The surface covered by this antibody Fv lay on a DUF3263 domain-containing protein from Arthrobacter, and consisted of helical faces rich in hydrophobic side chains, together with their adjoining loops.

Target sequence: MISERDQQRRTCAAFRQTSLSLYELWLRYVGLGGNAGEEEVDAYLYSSLLLPAFERDMLAHAVNEFIAEQPAPPRAPYSGEGRGGS

Starting design: VH: EVQLVESGGGVVQPGGSLRLSCVASGFTSGYQTSNWVRQAPGKGLEWVAFVSSDGNFKYYAESVRGRFTISRDDSKNTVFLQMDSLRPEDTAIYYCAKVEITFPSPGTVNRRMHWGQGTLVTVSS VL: QSALTQPASVSGSPGQSITISCTGTSSDIGGYNFVSWYRQHPGEAPKAIIFDVSKRPSGISNRFSGSKFGNTASLTISGLQAEDEADYYCAARSDTPPLLFGGGTKVTVL

Folding the sequences together gives this model.
């Protein structure tokens, strides 16, 4: 189990690695079923407020859903890629 | 007009299983959470289970955790409640309830709950 | 699961106004703007009459109004009519459970 503070810190770190604005994250969170206002989400992400577990988990889910939508990183090619059977 | 139609209720012995279905129509928003809410005979309403608008975040009342599973089939606009290890205290009318989420203006959220007619589950020996 | 506190019954005469209270905590009524009210006639499913604290669905009479102050939400029914005799439930977002109902209020029209 992780602490409430650990979850907050790691969710914020994950969010900051995305291209989402706070407002875009909040809209995704609310559309999924989250109930905190934008100001409360802001305060939670920047350590001035803790949210209940349901809301923390929903916000984490919104971040993770966005991450899963992003294109996979480019793969490194093998020397034989682009060749038919020879 | 939003319509929710539940089915799958019946009489079952303790320890048995049932699967409830809720077929939805008439929503114009792409954002709806889904809930099961039950009402024991002569009692009030009790929330049972939740699934997020994307179908991937689920939450359960403590009284049913580990025994009930909420799920969706989006191709059929259907939400399910799989009920296993049923107990006499699970006897109730089970309602499908969906919260429709809309954004009428920037920064403003409306949340409106719609209800089905209910389906009766009776657990008795 | 805890319930929001509603009076067990409220009564009034035709034409009068009545108010049903719904009291919770800062973790539900006080903390979120998701408060709704449902009317349930015997043998029927609940029907939404107020959502988001004070808004009426289309088709719901303006005799029904909702408000909240602090940790208490209120439903007011003005111009009381025989058809208003029913059970009334408040519901709110709560930290645990994520959706919490009141215990219900039986409205009697004298």
């Amino acid at each position: 189990m992780i602490s409430e503070r650990d979850q907050q810190r790691r969710t914020c770190a994950a969010f900051r690695q995305t291209s989402l604005s706070l407002y875009e994250l909040w809209l995704r969170y609310v559309g999924l079923g989250g109930n905190a206002g934008e100001e409360e989400v802001d305060a939670y992400l920047y350590s001035s407020l803790l949210l209940p577990a349901f809301e923390r988990d929903m916000l984490a889910h919104a971040v993770n859903e966005f991450i899963a939508e992003q294109p996979a990183p480019p793969r490194a090619p093998y020397s034989g890629e682009g060749r038919g059977g020879s | 007009e939003v319509q929710l139609v539940e089915s799958g209720g019946g009489v079952v012995q303790p320890g048995g299983s049932l699967r409830l279905s809720c077929v939805a129509s008439g929503f114009t928003s792409g954002y709806q959470t889904s809930n099961w809410v039950r009402q024991a005979p002569g009692k009030g309403l009790e929330w049972v289970a939740f699934v997020s608008s994307d179908g991937n975040f689920k939450y359960y009342a403590e009284s049913v955790r580990g025994r009930f599973t909420i799920s969706r089939d989006d191709s059929k606009n259907t939400v399910f409640l799989q009920m296993d290890s049923l107990r006499p205290e699970d006897t109730a009318i089970y309602y499908c309830a969906k919260v429709e989420i809309t954004f009428p203006s920037p920064g403003t959220v409306n949340r409106r709950m719609h209800w089905g007619q209910g389906t009766l589950v009776t657990v008795s020996s | 699961q805890s319930a929001l506190t509603q009076p067990a019954s409220v009564s009034g005469s035709p034409g009068q106004s009545i108010t049903i209270s719904c009291t919770g905590t800062s973790s539900d009524i006080g903390g979120y703007n998701f408060v709704s009210w449902y009317r349930q006639h015997p043998g029927e499913a609940p029907k939404a009459i107020i959502f988001d604290v004070s808004k009426r669905p289309s088709g719901i009479s303006n005799r029904f109004s909702g408000s909240k102050f602090g940790n208490t939400a209120s439903l007011t029914i003005s111009g009381l009519q025989a058809e208003d005799e029913a059970d009334y439930y408040c519901a709110a977002r709560s930290d645990t459970p994520p959706l919490l109902f009141g215990g219900g209020t039986k409205v009697t029209v004298l």

Binder residues are marked HC (heavy chain) or LC (light chain), unmarked residues are the target's, and numbering is sequential along each chain. Initially, CDR-H2 covered Phe54, Asp57, Met58 and His61 and hydrogen-bonded to the backbone of Gly31 and Leu32. CDR-H3 lay against Trp26, Leu27 and Val30, while the LC reached Asn35, Pro52 and Phe54.

All structures and outcomes here were computed from models of the interface, not measured. Each mutant was built on, and compared with, the baseline, meaning the best design up to that point.

HC Tyr59Trp was a better predicted binder than the starting design and became the baseline. The tyrosine had packed only on Phe54, whereas the tryptophan also reached Ala53 and Asp57, probably because its larger ring covered more of the helix. Elsewhere, HC Ile101 gained packing on Val30.

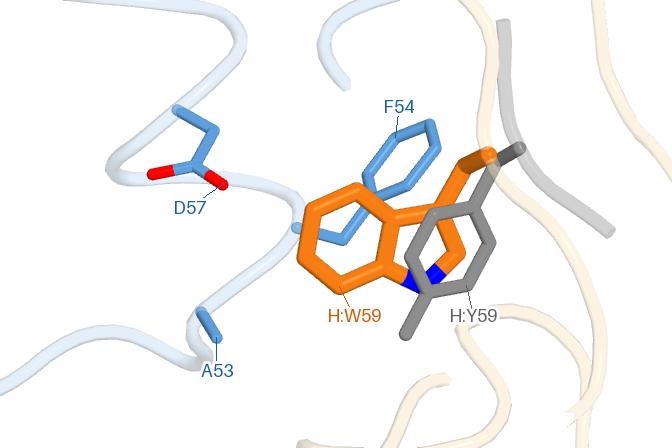
HC Tyr59Trp beside Ala53, Phe54 and Asp57, with the old side chain gray, the new one orange and target residues blue. Throughout, dashed lines are the polar contacts of just the one model drawn; only those that persist from model to model count as bonds in the text.

LC Ser94Asn scored about level with the baseline and was not kept. Both small polar side chains only grazed Pro52.

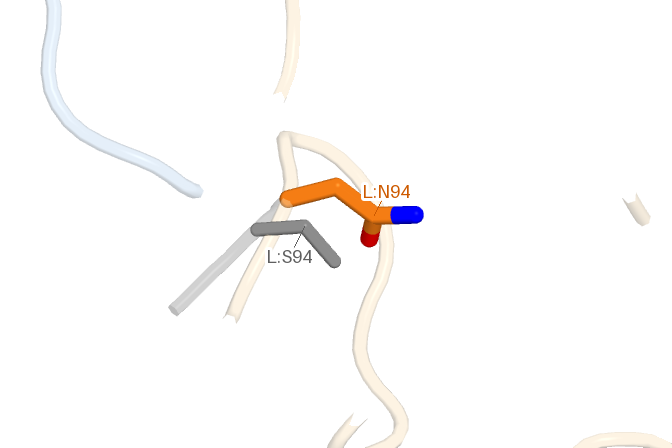
LC Ser94Asn, with no target residue close enough to be drawn.

The mutant combining HC Ser53Thr, Ile101Thr and Phe103Tyr was predicted to bind far worse. HC Thr53 preserved the serine's contacts, but HC Thr101 nearly lost Val30. HC Tyr103 hydrogen-bonded to the backbone of Leu27 and Gly31 while giving up its packing on Val30. HC Ser52 also left Met58, and LC Arg93 lost its hydrogen bond to Asn35. Trading hydrophobic cover for polar groups may have been costly, though no change was isolated.

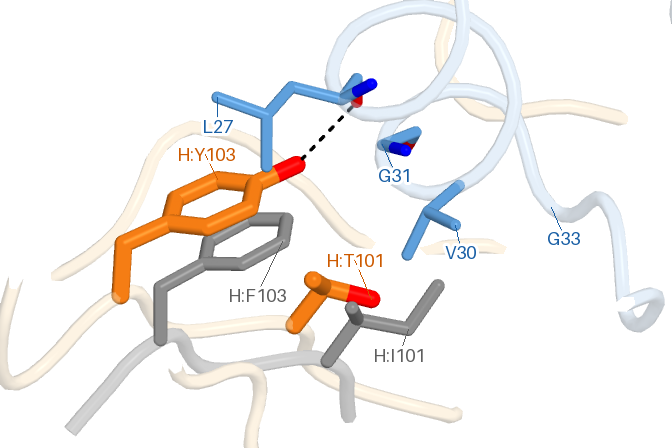
HC Phe103Tyr and Ile101Thr with Leu27, Val30, Gly31 and Gly33.

Together, HC Phe103Val, Pro106Trp and Gly107Val underperformed in silico. HC Val103 lost the ring's packing on Leu27 and Val30. HC Trp106 packed on Tyr23, which the proline had only brushed, and its backbone took over the hydrogen bond to Tyr23 that HC Gly107 had made. The gain there apparently did not offset the losses.

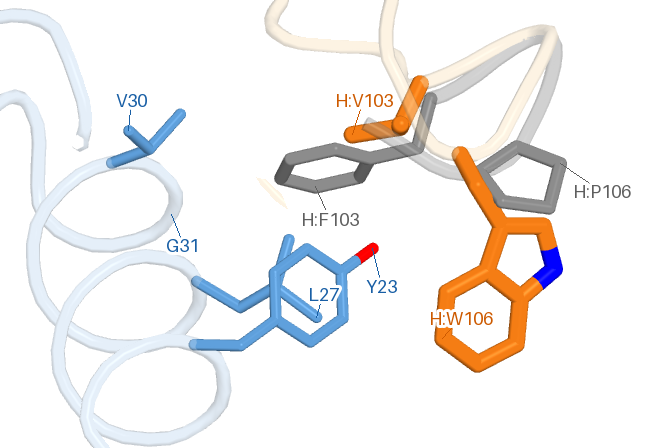
HC Phe103Val and Pro106Trp with Tyr23, Leu27, Val30 and Gly31.

HC Phe57Tyr scored far below the baseline. The tyrosine still packed on Asp57, Met58 and His61 and added a hydrogen bond to Asp57, but it lost contact with Phe54. Accommodating the hydroxyl plausibly drew the ring away from its aromatic partner.

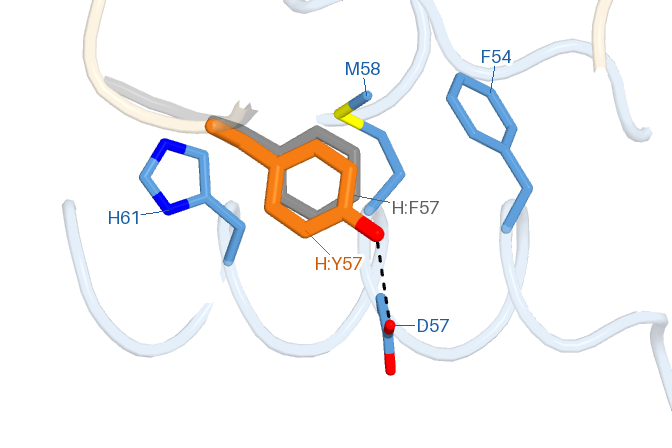
HC Phe57Tyr with Phe54, Asp57, Met58 and His61.

The mutant combining LC Asn33His, Phe34Tyr and Arg93Gly outperformed the baseline in silico and replaced it. LC His33 packed on Glu40, where the asparagine had made no lasting contact, and the ring at LC 34 moved its packing from Ala36 to Asn35. LC Gly93 gave up the arginine's packing and hydrogen bond with Asn35, and LC Asp95 came near the like-charged Glu4. Better CDR-L1 coverage may have outweighed these costs, but the credit belonged to the set.

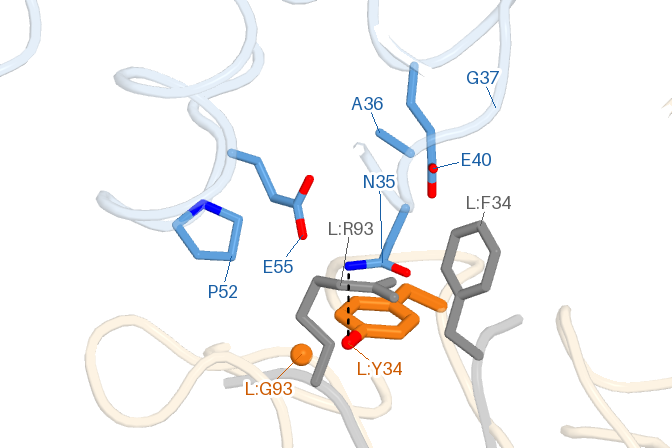
LC Phe34Tyr and Arg93Gly with Asn35, Ala36, Gly37, Glu40, Pro52 and Glu55.

HC Phe50Thr was a poorer predicted binder. The phenylalanine had packed on Phe54 and Met58, and threonine, presumably too short, reached neither. HC Phe103 also lost Gly31, although LC Asp95 gained packing on Pro52.

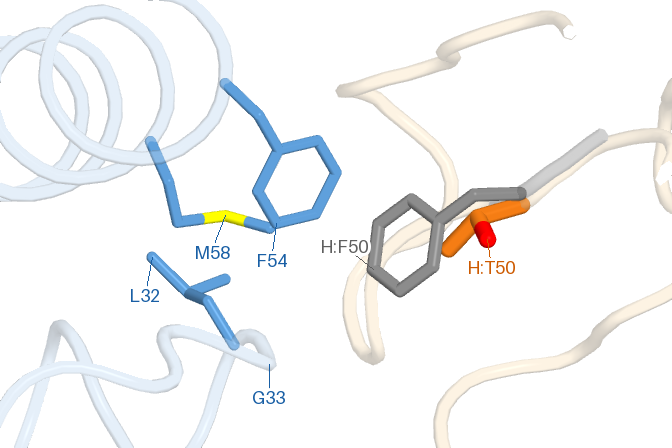
HC Phe50Thr with Leu32, Gly33, Phe54 and Met58.

HC Ile101Leu scored below the baseline. Isoleucine had covered Val30 and Gly31, but leucine kept only Gly31, while HC Ser53 lost packing on Leu32 and HC Phe103 on Gly31. Since these isomers are similarly hydrophobic, shape was the likely difference.

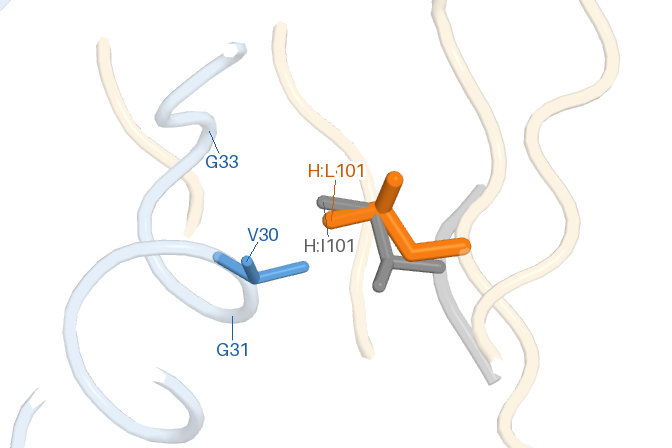
HC Ile101Leu with Val30, Gly31 and Gly33.

With HC Phe103Ser, the design was predicted to bind worse. The ring had spanned Leu27, Val30 and Gly31, whereas serine made no lasting contact. Like the earlier valine, it seemed too small to cover this nonpolar patch.

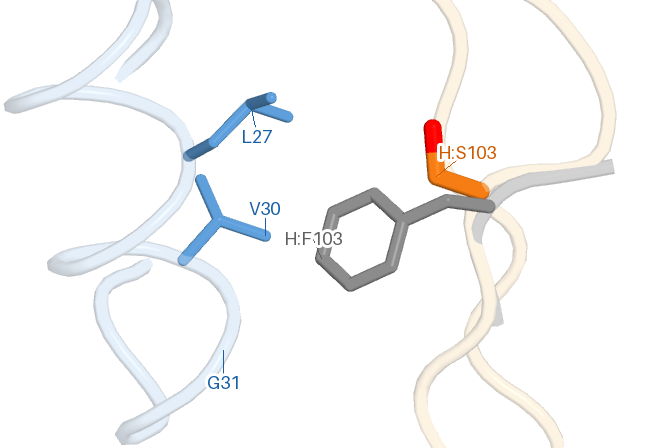
HC Phe103Ser with Leu27, Val30 and Gly31.

Combining HC Asp54Leu with LC Tyr34Gln and Ser94Ile gave a far poorer predicted binder. None of the new residues held contact with the target. HC Asp54's hydrogen bond to His61 and packing on Leu32 disappeared, as did LC Tyr34's packing on Asn35. The binder also shifted position, and HC Ser53, Ile101 and Phe103 each lost packing along Val30 to Leu32. Blame could not be assigned to one change.

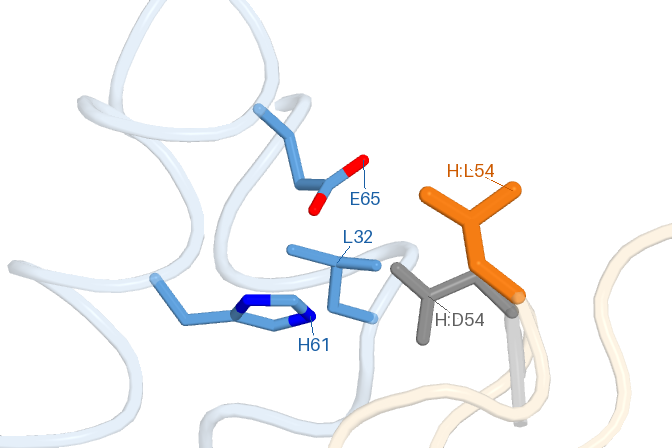
HC Asp54Leu with Leu32, His61 and Glu65.

LC Tyr32Leu was predicted to bind about as well as the baseline, which stayed in place. The tyrosine had packed on Leu51 and Pro52, while leucine only skimmed Glu40 and Leu51.

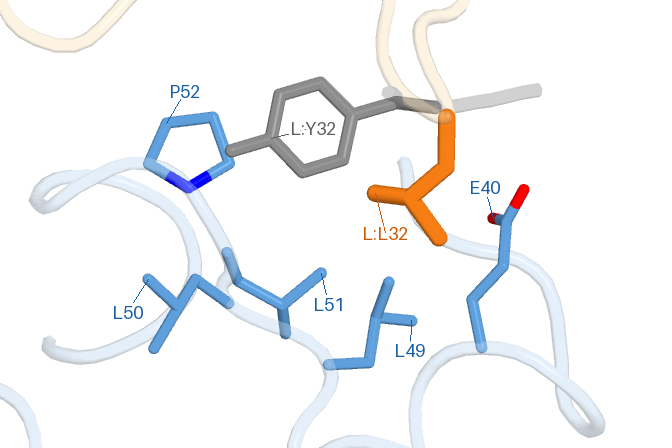
LC Tyr32Leu with Glu40, Leu49, Leu50, Leu51 and Pro52.

LC Tyr32Val also scored on a par with the baseline and was not kept. Valine made no persistent contact at all, suggesting that the tyrosine's packing on this loop contributed little.

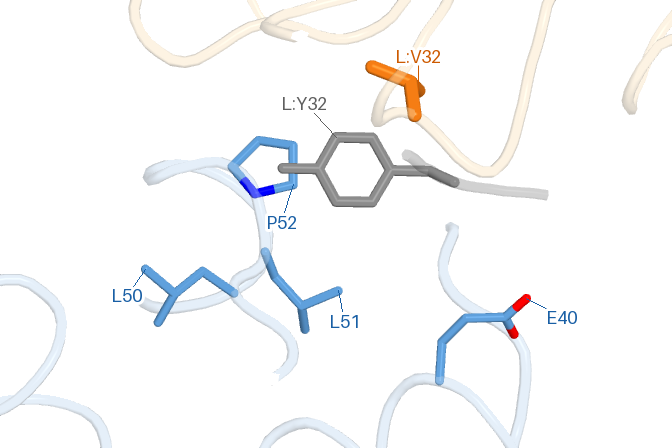
LC Tyr32Val with Glu40, Leu50, Leu51 and Pro52.

HC Asp54Ser underperformed in silico. Serine replaced an unfavorable pairing of negative charges with a hydrogen bond to Glu65, and LC Asp95 no longer sat near Glu4. However, the aspartate's hydrogen bond to His61 and packing on Leu32 were lost, along with HC Phe103's contact with Gly31. Those interactions appeared to be worth more than the relief from repulsion.

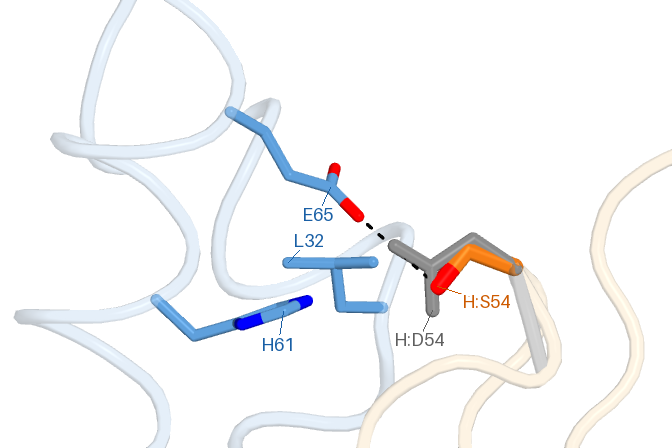
HC Asp54Ser with Leu32, His61 and Glu65.

The mutant carrying HC Phe50Gly, HC Ser52Ala and LC Tyr32Ala scored far below the baseline. HC Gly50 abandoned Phe54 and Met58, although HC Ala52 packed on Leu32 and Met58 more closely than serine had. LC Ala32 left Leu51 and Pro52 and merely brushed Glu40. HC Trp59 traded Ala53 and Asp57 for Met58, and HC Phe103 lost Gly31. Given the earlier single changes, removing the HC Phe50 ring was the likeliest cause, though it was not isolated here.

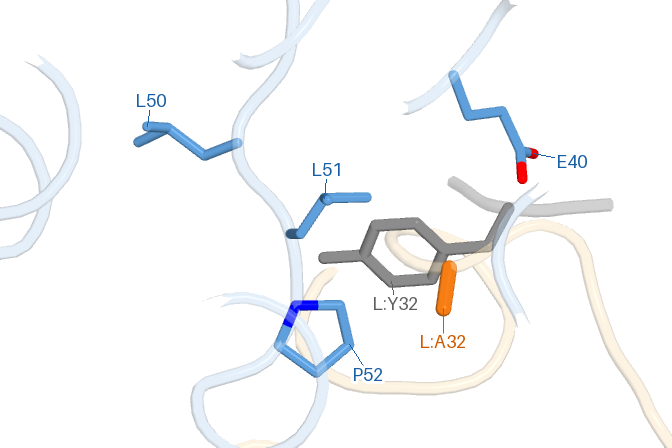
LC Tyr32Ala with Glu40, Leu50, Leu51 and Pro52.

LC Pro97Gln was predicted to bind better and became the baseline. Neither residue made lasting contact with the target, although LC Tyr32 gained packing on Leu50. Removing proline's backbone constraint may have let the LC loops settle differently, but the contacts offered no clear explanation.

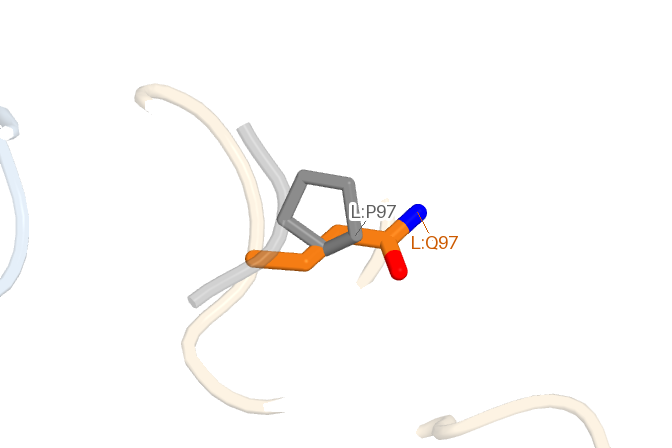
LC Pro97Gln, with no target residue close enough to be drawn.

LC Ser94Ala left predicted binding essentially unchanged and was not adopted. Alanine grazed Pro52 just as serine had, so the hydroxyl seemed unimportant.

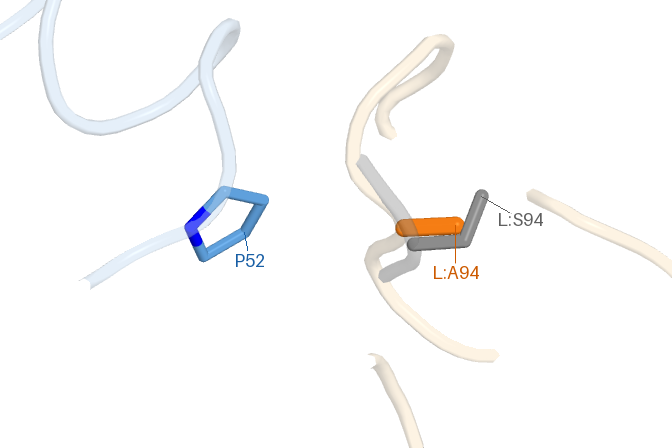
LC Ser94Ala with Pro52.

HC Pro106Glu scored about the same as the baseline and was set aside. Glutamate packed on Tyr23 more fully than proline had, but LC Tyr32 lost its packing and hydrogen bond with Leu50, and LC His33 lost its backbone hydrogen bond to Glu40. The effects may have cancelled, or each may have been small.

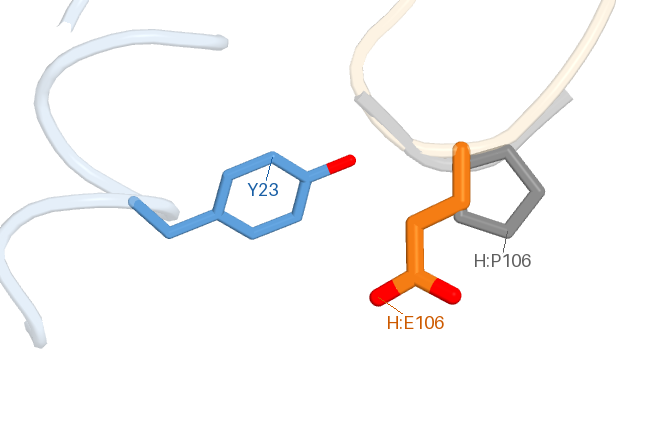
HC Pro106Glu with Tyr23.

The best design overall carried HC Tyr59Trp and LC Asn33His, Phe34Tyr, Arg93Gly and Pro97Gln. It was a far better predicted binder than the starting design, with a confidently modelled interface.

Final design: VH: EVQLVESGGGVVQPGGSLRLSCVASGFTSGYQTSNWVRQAPGKGLEWVAFVSSDGNFKWYAESVRGRFTISRDDSKNTVFLQMDSLRPEDTAIYYCAKVEITFPSPGTVNRRMHWGQGTLVTVSS VL: QSALTQPASVSGSPGQSITISCTGTSSDIGGYHYVSWYRQHPGEAPKAIIFDVSKRPSGISNRFSGSKFGNTASLTISGLQAEDEADYYCAAGSDTQPLLFGGGTKVTVL

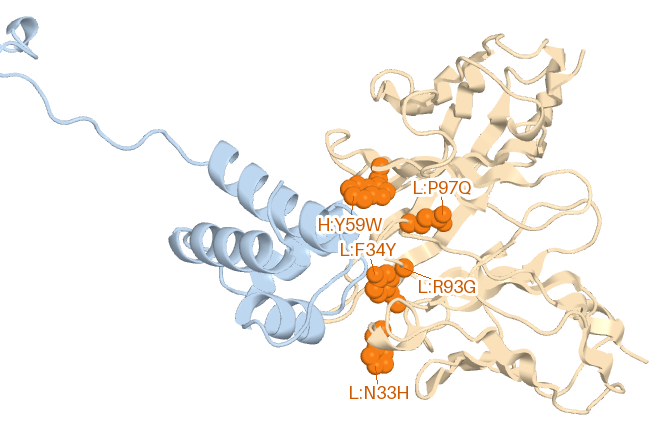
The final complex, with the target pale blue, the binder pale orange and side chains that differ from the start shown as orange spheres.

The predictions favored hydrophobic cover on two helical patches. Around Phe54 and Met58, that meant phenylalanines at HC 50 and 57 and tryptophan at HC 59. Along Leu27, Val30 and Gly31, it meant isoleucine at HC 101 and phenylalanine at HC 103. Between the patches, HC Ser53 hydrogen-bonded to the target backbone, and aspartate at HC 54, bonded to His61, was preferred despite nearby Glu65.

On the LC, the predictions favored His33, Tyr34 and Gly93 as a set, plus glutamine at LC 97 for reasons that remained unclear. LC 32, LC 94 and HC 106 tolerated the single changes tried, without benefit. The changes to avoid were shrinking the rings at HC 50 or 103, reshaping HC Ile101, giving up the hydrogen bond to His61, and adding a hydroxyl to HC Phe57. Both phenylalanine-to-tyrosine changes on the HC gained hydrogen bonds while losing packing, and both of those mutants were predicted to bind far worse.